# Sequence variants of a minibinder against a CsbD-like protein

The target was a CsbD-like domain-containing protein from Mortierellaceae.

Target sequence: MSSYMGSAKQFVGQKLGSPDMVASGVAQKNQADNILRDATAKTHAEGHGHNVEGQAQKKVGSLTGDKTMYAKGEVNDAIGNAQRSV

Starting sequence of the 93-residue minibinder: SNKWDKDFKKMKKIVRKTFKSDLKKALKENPGISPDDKVGIKIIAKNIAKNIIKKAKKELPKDLLSDKAYDDLEEFMAENFPAPIKLVIKKAN

The two are predicted to dock like this:
Amino acid sequence: MSSYMGSAKQFVGQKLGSPDMVASGVAQKNQADNILRDATAKTHAEGHGHNVEGQAQKKVGSLTGDKTMYAKGEVNDAIGNAQRSV
Amino acid sequence: SNKWDKDFKKMKKIVRKTFKSDLKKALKENPGISPDDKVGIKIIAKNIAKNIIKKAKKELPKDLLSDKAYDDLEEFMAENFPAPIKLVIKKAN
């Protein structure tokens, strides 16, 4: 909610002619937007990591006959796909 | 790999579909949940993982995976689901 609060603070500051409140509101919104963008990028990168790990686990599970490893690989792949979709 | 491919691709579909539908339901039932509510997010993740395993045991061949293997997968999902859940909450709010 930091992006929403930053926007509300910016609006109130402009209406009341408060440069400090406007500046504070813009800074909060920009920080919140940057945080969300960074969290999204991190989650997408982690999702790619889950996909790579999942593919390796499927290969190892297939080669060793380890069904649990193979299943974990498919689950890892599903988690990776979910993270990369957001 | 082809030997188990159909069964475990079905498991992947169960995971993907159930995560999506159960998360949507959980957020509808908990409007305003904070992305910083670690306890609430862990509970949601744990419940989704539990439901996925319940469906997998019902829909997949009976002897595909041992009970221990299913317990391990449930724990693995419960540990890894909080991250995407938190991001979904952030984007919804």
């Amino acid at each position: 909610m930091s992006s929403y609060m930053g926007s509300a603070k910016q609006f109130v500051g402009q209406k009341l002619g408060s440069p400090d409140m406007v500046a504070s509101g813009v800074a909060q919104k920009n920080q919140a937007d940057n945080i969300l963008r960074d969290a999204t990028a991190k989650t997408h990168a982690e999702g790619h990591g889950h996909n790579v790990e999942g593919q390796a686990q499927k290969k190892v599970g297939s080669l060793t006959g380890d069904k649990t490893m193979y299943a974990k690989g498919e689950v890892n792949d599903a988690i990776g796909n979910a993270q990369r979709s957001v | 790999s082809n030997k188990w491919d159909k069964d475990f691709k079905k498991m992947k579909k169960i995971v993907r579909k159930t995560f999506k539908s159960d998360l949507k339901k959980a957020l509808k039932e908990n409007p305003g949940i904070s992305p910083d509510d670690k306890v609430g997010i862990k509970i949601i993740a744990k419940n989704i993982a539990k439901n996925i395993i319940k469906k997998a045991k019902k829909e997949l061949p009976k002897d595909l995976l041992s009970d221990k293997a299913y317990d391990d997968l449930e724990e693995f999902m419960a540990e890894n689901f909080p991250a995407p859940i938190k991001l979904v909450i952030k984007k919804a709010n």

All structures and outcomes described here were predicted by computation, and none was measured in an experiment.

## 1. Phe8Trp

Phe8Trp, in binder helix 1, reduced predicted binding relative to the starting design. Phe8 had rested against the target's Lys67, Tyr70 and Ala71, whereas the tryptophan variant could not be placed reliably on the target. The larger indole may have been too bulky for this site. The starting design remained the parent, the best design so far and the basis of the next variant.

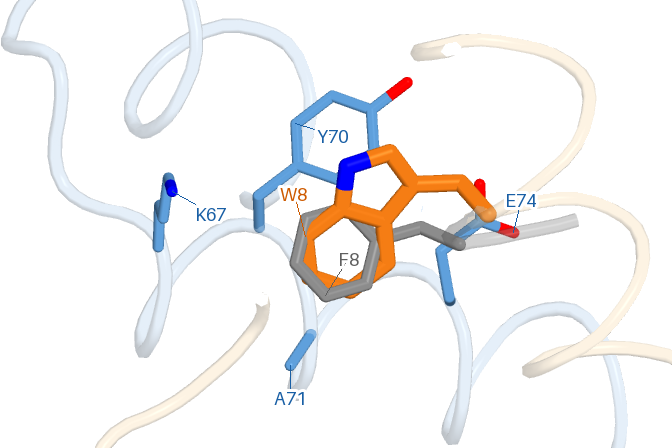
Phe8Trp beside target Lys67, Tyr70, Ala71 and Glu74, with the old side chain in gray, the new one in orange and target residues in blue. Only one of the repeated predictions is pictured each time, with dashes for its possible hydrogen bonds; the text follows the consensus of the predictions, so the two can differ.

## 2. Met77Asn

Predicted binding was essentially unchanged by Met77Asn, in binder helix 3. Methionine had contacted target Val75, while the shorter, polar asparagine only grazed Val75 and Ile79. Elsewhere, binder Phe8 gained a contact with target Glu74. The methionine apparently contributed little in this background, and the parent was kept.

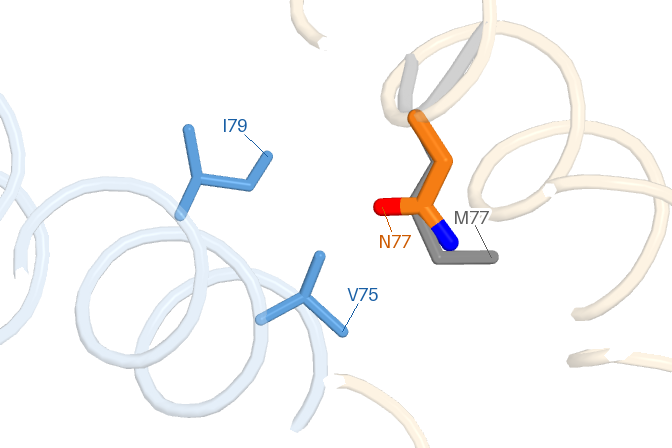
Met77Asn with target Val75 and Ile79.

## 3. Leu65His

The binder loop mutation Leu65His was predicted to impair binding severely and was discarded. Leucine had lain against target Lys67 and Ala71; with histidine, no dependable binding arrangement emerged. A polar ring was probably a poor substitute for an aliphatic side chain beside an alanine methyl group and the hydrocarbon stem of a lysine.

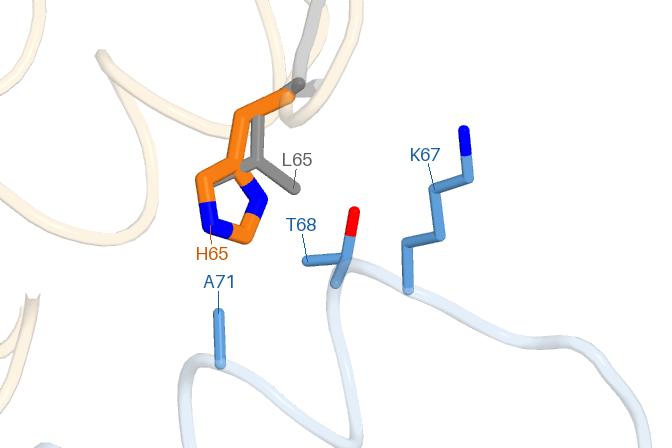
Leu65His superimposed on the parent's pose, with target Lys67, Thr68 and Ala71.

## 4. Phe8Leu

With Phe8Leu, the modelled interaction got stronger, and this variant became the parent. Leucine kept the same target partners as phenylalanine: Lys67, Tyr70 and Ala71. Around it, binder Asp5 and Lys9 gained contact with target Tyr70, and Asp5 no longer lay near the like charge of target Glu74. Conversely, binder Trp4 lost target Asp66, and binder Lys12 approached the positive charge of target Lys58. The smaller side chain may have let helix 1 settle more favorably overall.

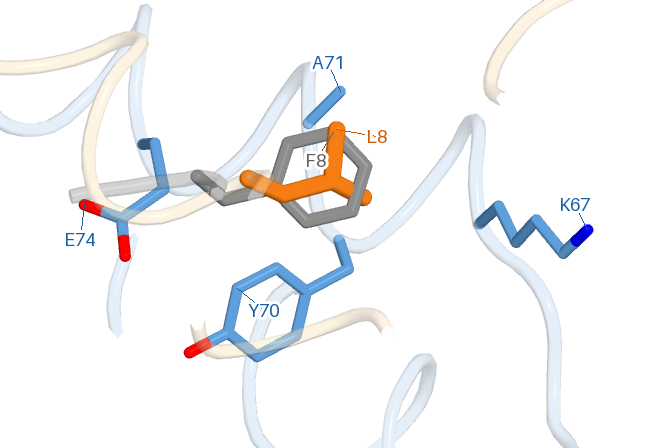
Phe8Leu among target Lys67, Tyr70, Ala71 and Glu74.

## 5. Leu65Ala

Leu65Ala greatly reduced predicted binding and was not retained. Without the leucine that had met target Lys67 and Ala71, the binder's placement became uncertain. Because alanine is nonpolar but short, this result and that for histidine together suggested that the position needed both reach and hydrophobic character.

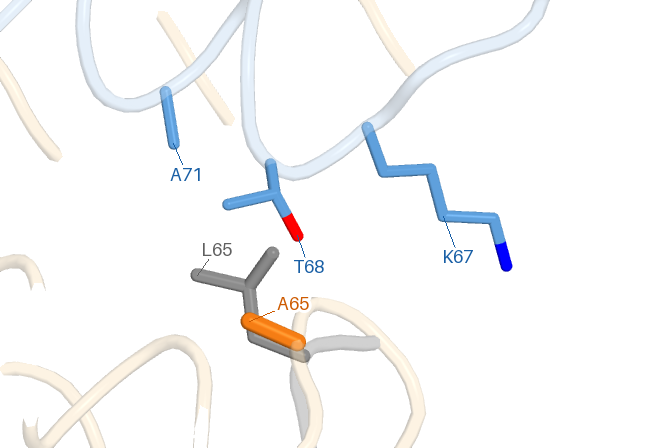
Leu65Ala overlaid on the parent's pose, near target Lys67, Thr68 and Ala71.

## 6. Trp4Tyr

Trp4Tyr, near the start of binder helix 1, left predicted binding about the same. Tryptophan had covered target Gly65, Lys67 and Tyr70, but tyrosine reached only Lys67, and binder Lys9 also lost target Tyr70. The broader coverage thus seemed dispensable, although the mutation offered no advantage and Trp4 stayed.

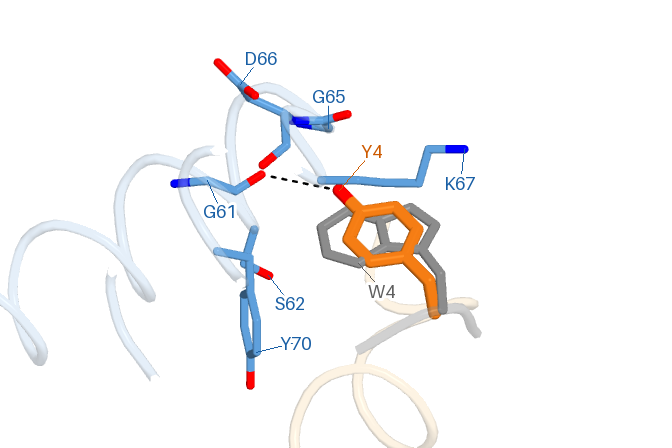
Trp4Tyr with nearby target residues, including Gly65, Asp66, Lys67 and Tyr70.

## 7. Arg16Leu

Arg16Leu, further along binder helix 1, was predicted to improve binding. Arginine had only brushed target Asn81, whereas leucine sat against Ala78, Asn81 and Ala82. The two alanines, about a helical turn apart, offered a shallow nonpolar surface that probably suited leucine better than a long, charged side chain. The mutation joined Phe8Leu in the parent.

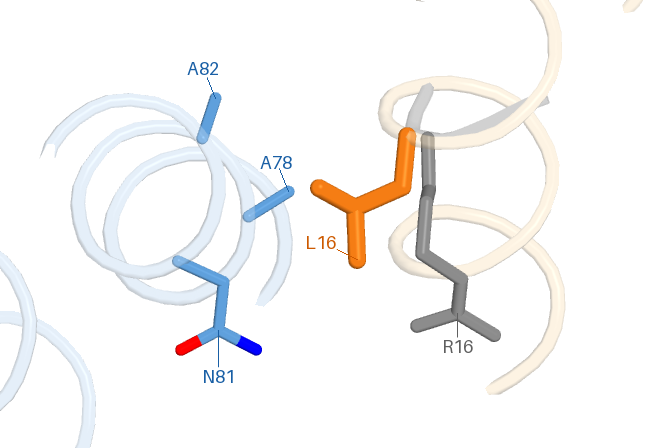
Arg16Leu facing target Ala78, Asn81 and Ala82.

## 8. Leu64Lys

The modelled interaction was about as strong with Leu64Lys as without it, so the parent stood. Both side chains at this binder loop position made only marginal contact with target Lys67, which may explain why an added charge was tolerated. Elsewhere, binder Trp4 gained target Ser62, and binder Leu8 lost target Ala71.

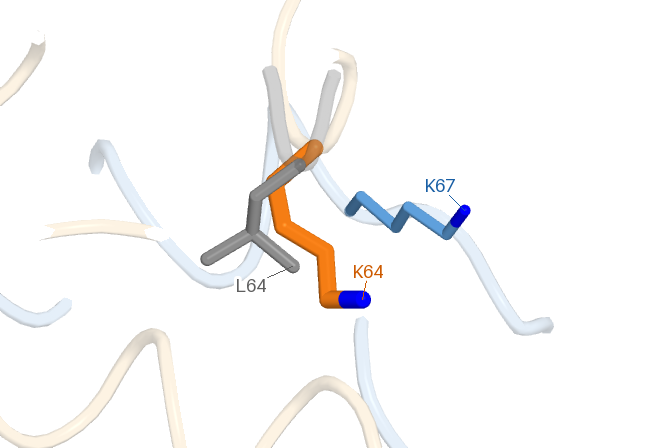
Leu64Lys next to target Lys67.

## 9. Leu16Lys

Leu16Lys weakened the modelled interaction and was set aside. Lysine made no persistent contact where leucine had engaged target Ala78, Asn81 and Ala82, and a new contact between binder Lys91 and target Val86 did not compensate. Like arginine before it, lysine appeared ill suited to this largely nonpolar patch.

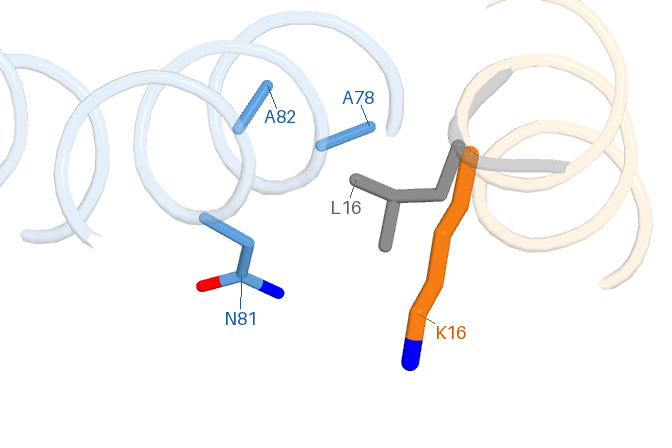
Leu16Lys with target Ala78, Asn81 and Ala82.

## 10. Leu8Asp

Predicted binding was sharply reduced by Leu8Asp. Of leucine's target partners, Lys67, Tyr70 and Ala71, aspartate retained only Tyr70. Binder Asp5 and Lys9 lost that tyrosine, and binder Asn2 lost its hydrogen bond to the backbone of target Ser62, although binder Leu64 gained target Lys67. A carboxylate is costly to remove from water, and placing one here probably loosened this end of helix 1. Leu8 was kept.

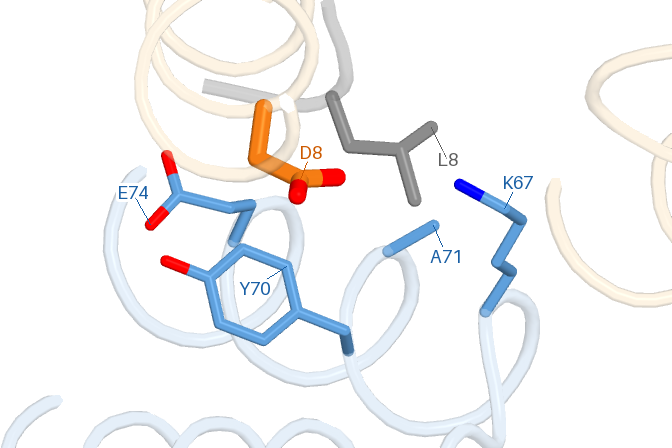
Leu8Asp beside target Lys67, Tyr70, Ala71 and Glu74.

## 11. Lys12Val

Lys12Val, in binder helix 1, made the modelled interaction much weaker and was rejected. Lysine had contacted target Glu74, Asp77 and Ala78 and formed a salt bridge with Asp77; the valine variant yielded no trustworthy pose. Pairing with this acidic patch, which short, uncharged valine could not do, probably outweighed any repulsion from nearby target Lys58.

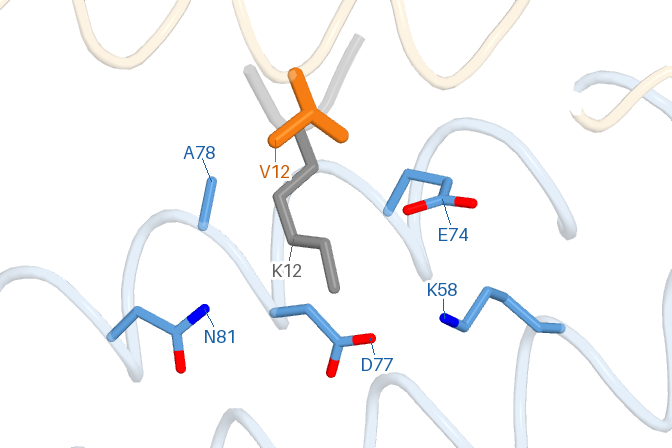
Lys12Val with target Lys58, Glu74, Asp77, Ala78 and Asn81.

## 12. Lys91Phe

Near the end of binder helix 3, Lys91Phe was predicted to impair binding. Lysine had lain along target Leu36 and Thr40 and donated a hydrogen bond to the backbone of Val86. Phenylalanine touched Leu36 and Val86 but lost both Thr40 and the hydrogen bond. Nonpolar contact apparently could not replace these interactions, and the parent kept Lys91.

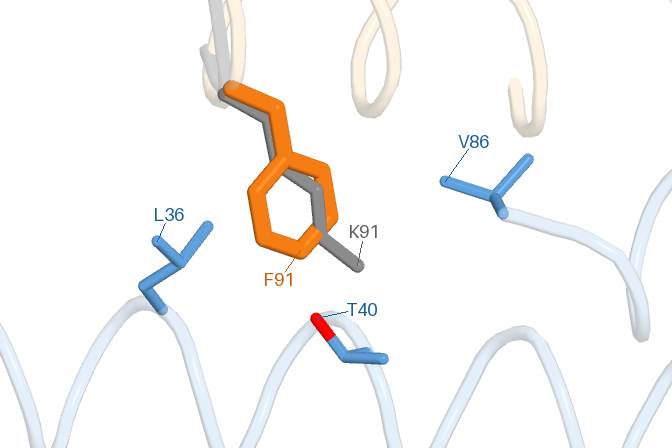
Lys91Phe near target Leu36, Thr40 and Val86.

## 13. Phe76Leu

Predicted binding was improved by Phe76Leu, in binder helix 3, and the mutation was carried forward. Phenylalanine had spanned target Lys72, Val75, Asn76 and Ile79, while leucine met only Ile79. However, binder Met77 gained target Ile79, binder Pro84 gained target Val86, and a backbone hydrogen bond linked binder Asn80 with target Gln83. In helix 1, Met11 and Lys12 lost target Val75 and Glu74, respectively. The residue's own contacts did not explain the gain; reduced bulk may have let the later part of helix 3 sit more closely.

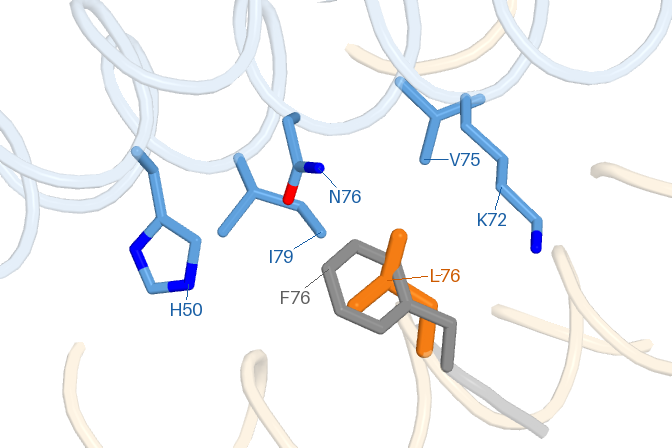
Phe76Leu with target His50, Lys72, Val75, Asn76 and Ile79.

## 14. Pro84Ile

Pro84Ile, also in binder helix 3, had no clear effect on predicted binding and was not adopted. Proline had touched target Gln83 and Val86, and isoleucine kept only Gln83. Binder Met11 and Asp72 gained target contacts, while binder Met77 lost target Ile79 and backbone hydrogen bonds involving binder Leu64 and Asn80 disappeared. These changes may have roughly cancelled.

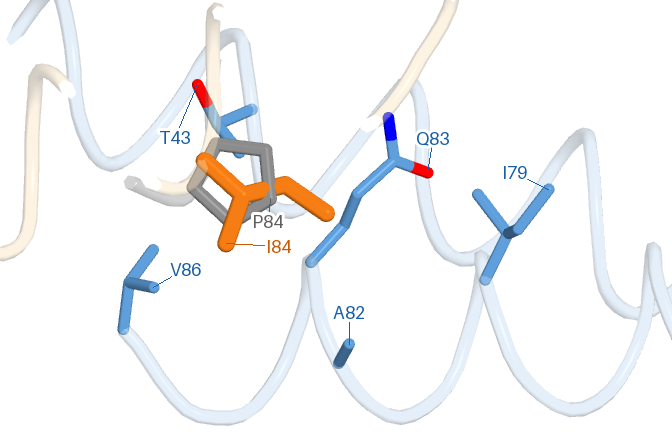
Pro84Ile among target Thr43, Ile79, Ala82, Gln83 and Val86.

## 15. Leu64Val

After Leu64Val, predicted binding was effectively unchanged, and the parent was retained. Binder Leu64 had shared a backbone hydrogen bond with target Lys67, which valine scarcely reached. Together with the lysine variant, this suggested that the side chain mattered little here, unlike that of its neighbor Leu65.

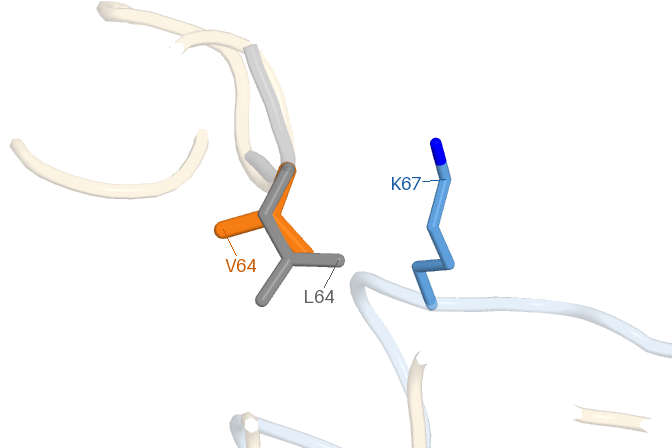
Leu64Val beside target Lys67.

## 16. Leu8Tyr

Leu8Tyr was predicted to impair binding greatly, so leucine stayed. Tyrosine kept target Tyr70 and Ala71 but exchanged Lys67 for Glu74. Binder Asn2 lost its hydrogen bond to target Ser62 and binder Asp5 lost target Tyr70, while binder Met11 and Lys12 regained contacts. As with phenylalanine and tryptophan, an aromatic ring seemed to fit less well than leucine, perhaps by displacing the start of helix 1.

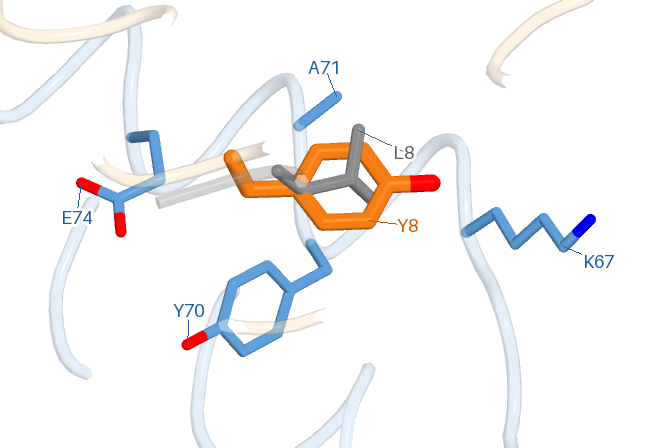
Leu8Tyr with target Lys67, Tyr70, Ala71 and Glu74.

## 17. Ala83Thr

The modelled interaction held about steady with Ala83Thr, in binder helix 3. Alanine had only skimmed target Thr43 and Glu46, whereas threonine rested on Thr43. Binder Leu76 shifted from target Ile79 to Val75, and binder Lys91 gained a hydrogen bond to target Thr40, but the one between binder Asn80 and target Gln83 was lost. Contacts seemed to be traded without net benefit, and Ala83 remained.

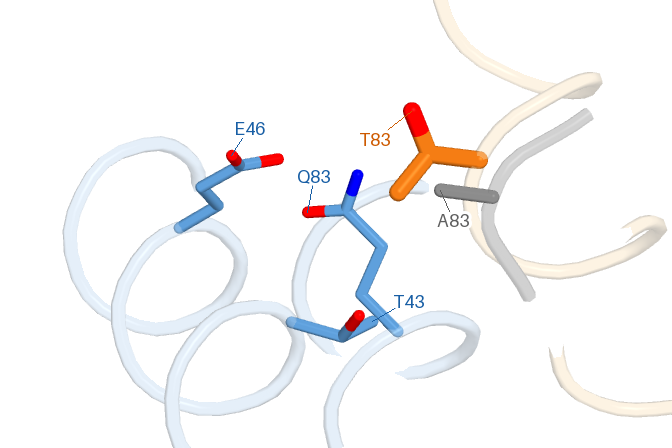
Ala83Thr near target Thr43, Glu46 and Gln83.

## 18. Leu87Arg

Leu87Arg, in binder helix 3, strongly reduced predicted binding and was dropped. Leucine had bridged target Ala39, Thr43 and Val86. Arginine kept Val86 and hydrogen-bonded to the backbone of Gln83 but left the other two, while binder Leu76 and Met77 both lost target Ile79. The charged group probably could not occupy this mostly nonpolar site.

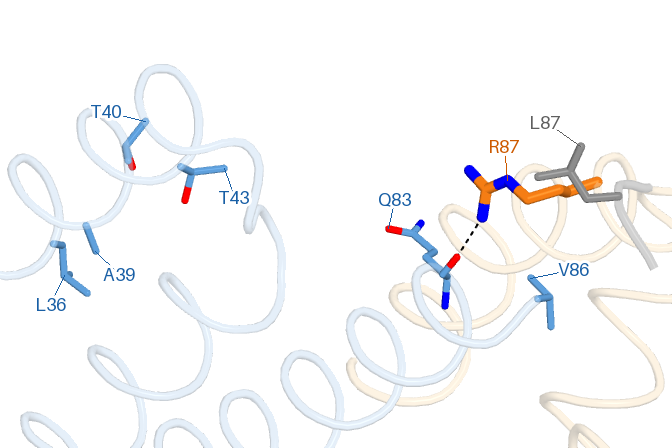
Leu87Arg with surrounding target residues, including Ala39, Thr43, Gln83 and Val86.

## The final design and the target's preferences

The best design was Phe8Leu/Arg16Leu/Phe76Leu. Its predicted binding was greatly improved over that of the starting design, and its interface was modelled with confidence.

Final sequence: SNKWDKDLKKMKKIVLKTFKSDLKKALKENPGISPDDKVGIKIIAKNIAKNIIKKAKKELPKDLLSDKAYDDLEELMAENFPAPIKLVIKKAN

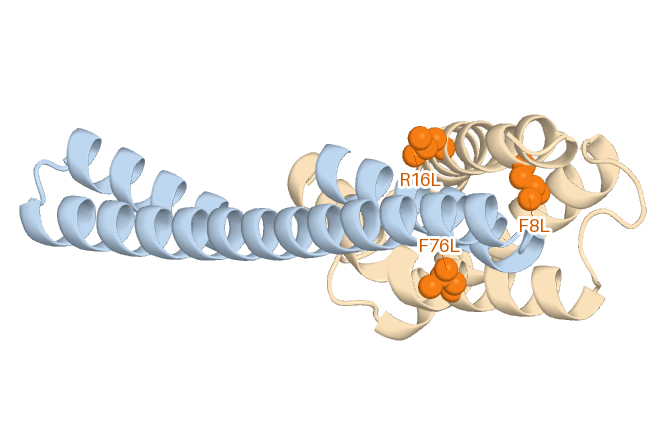
The final complex, with the target in pale blue, the binder in pale orange and side chains differing from the start as orange spheres.

The predictions favored medium-sized aliphatic side chains on the target's small nonpolar patches: binder Leu8 and Leu65 around target Lys67 and Ala71, binder Leu16 over target Ala78 and Ala82, and binder Leu87 against target Ala39, Thr43 and Val86. At binder position 76, leucine was preferred to phenylalanine despite touching less of the target. Positive charge was favored where it had a specific partner, with binder Lys12 pairing with target Asp77 and binder Lys91 bonding to the backbone of target Val86.

On the binder, the predictions disfavored aromatic rings or aspartate at position 8, positive charge at 16 and 87, alanine or histidine at 65, and the nonpolar replacements tried at 12 and 91. Positions 4, 64, 77, 83 and 84 tolerated the substitutions examined, without a predicted gain.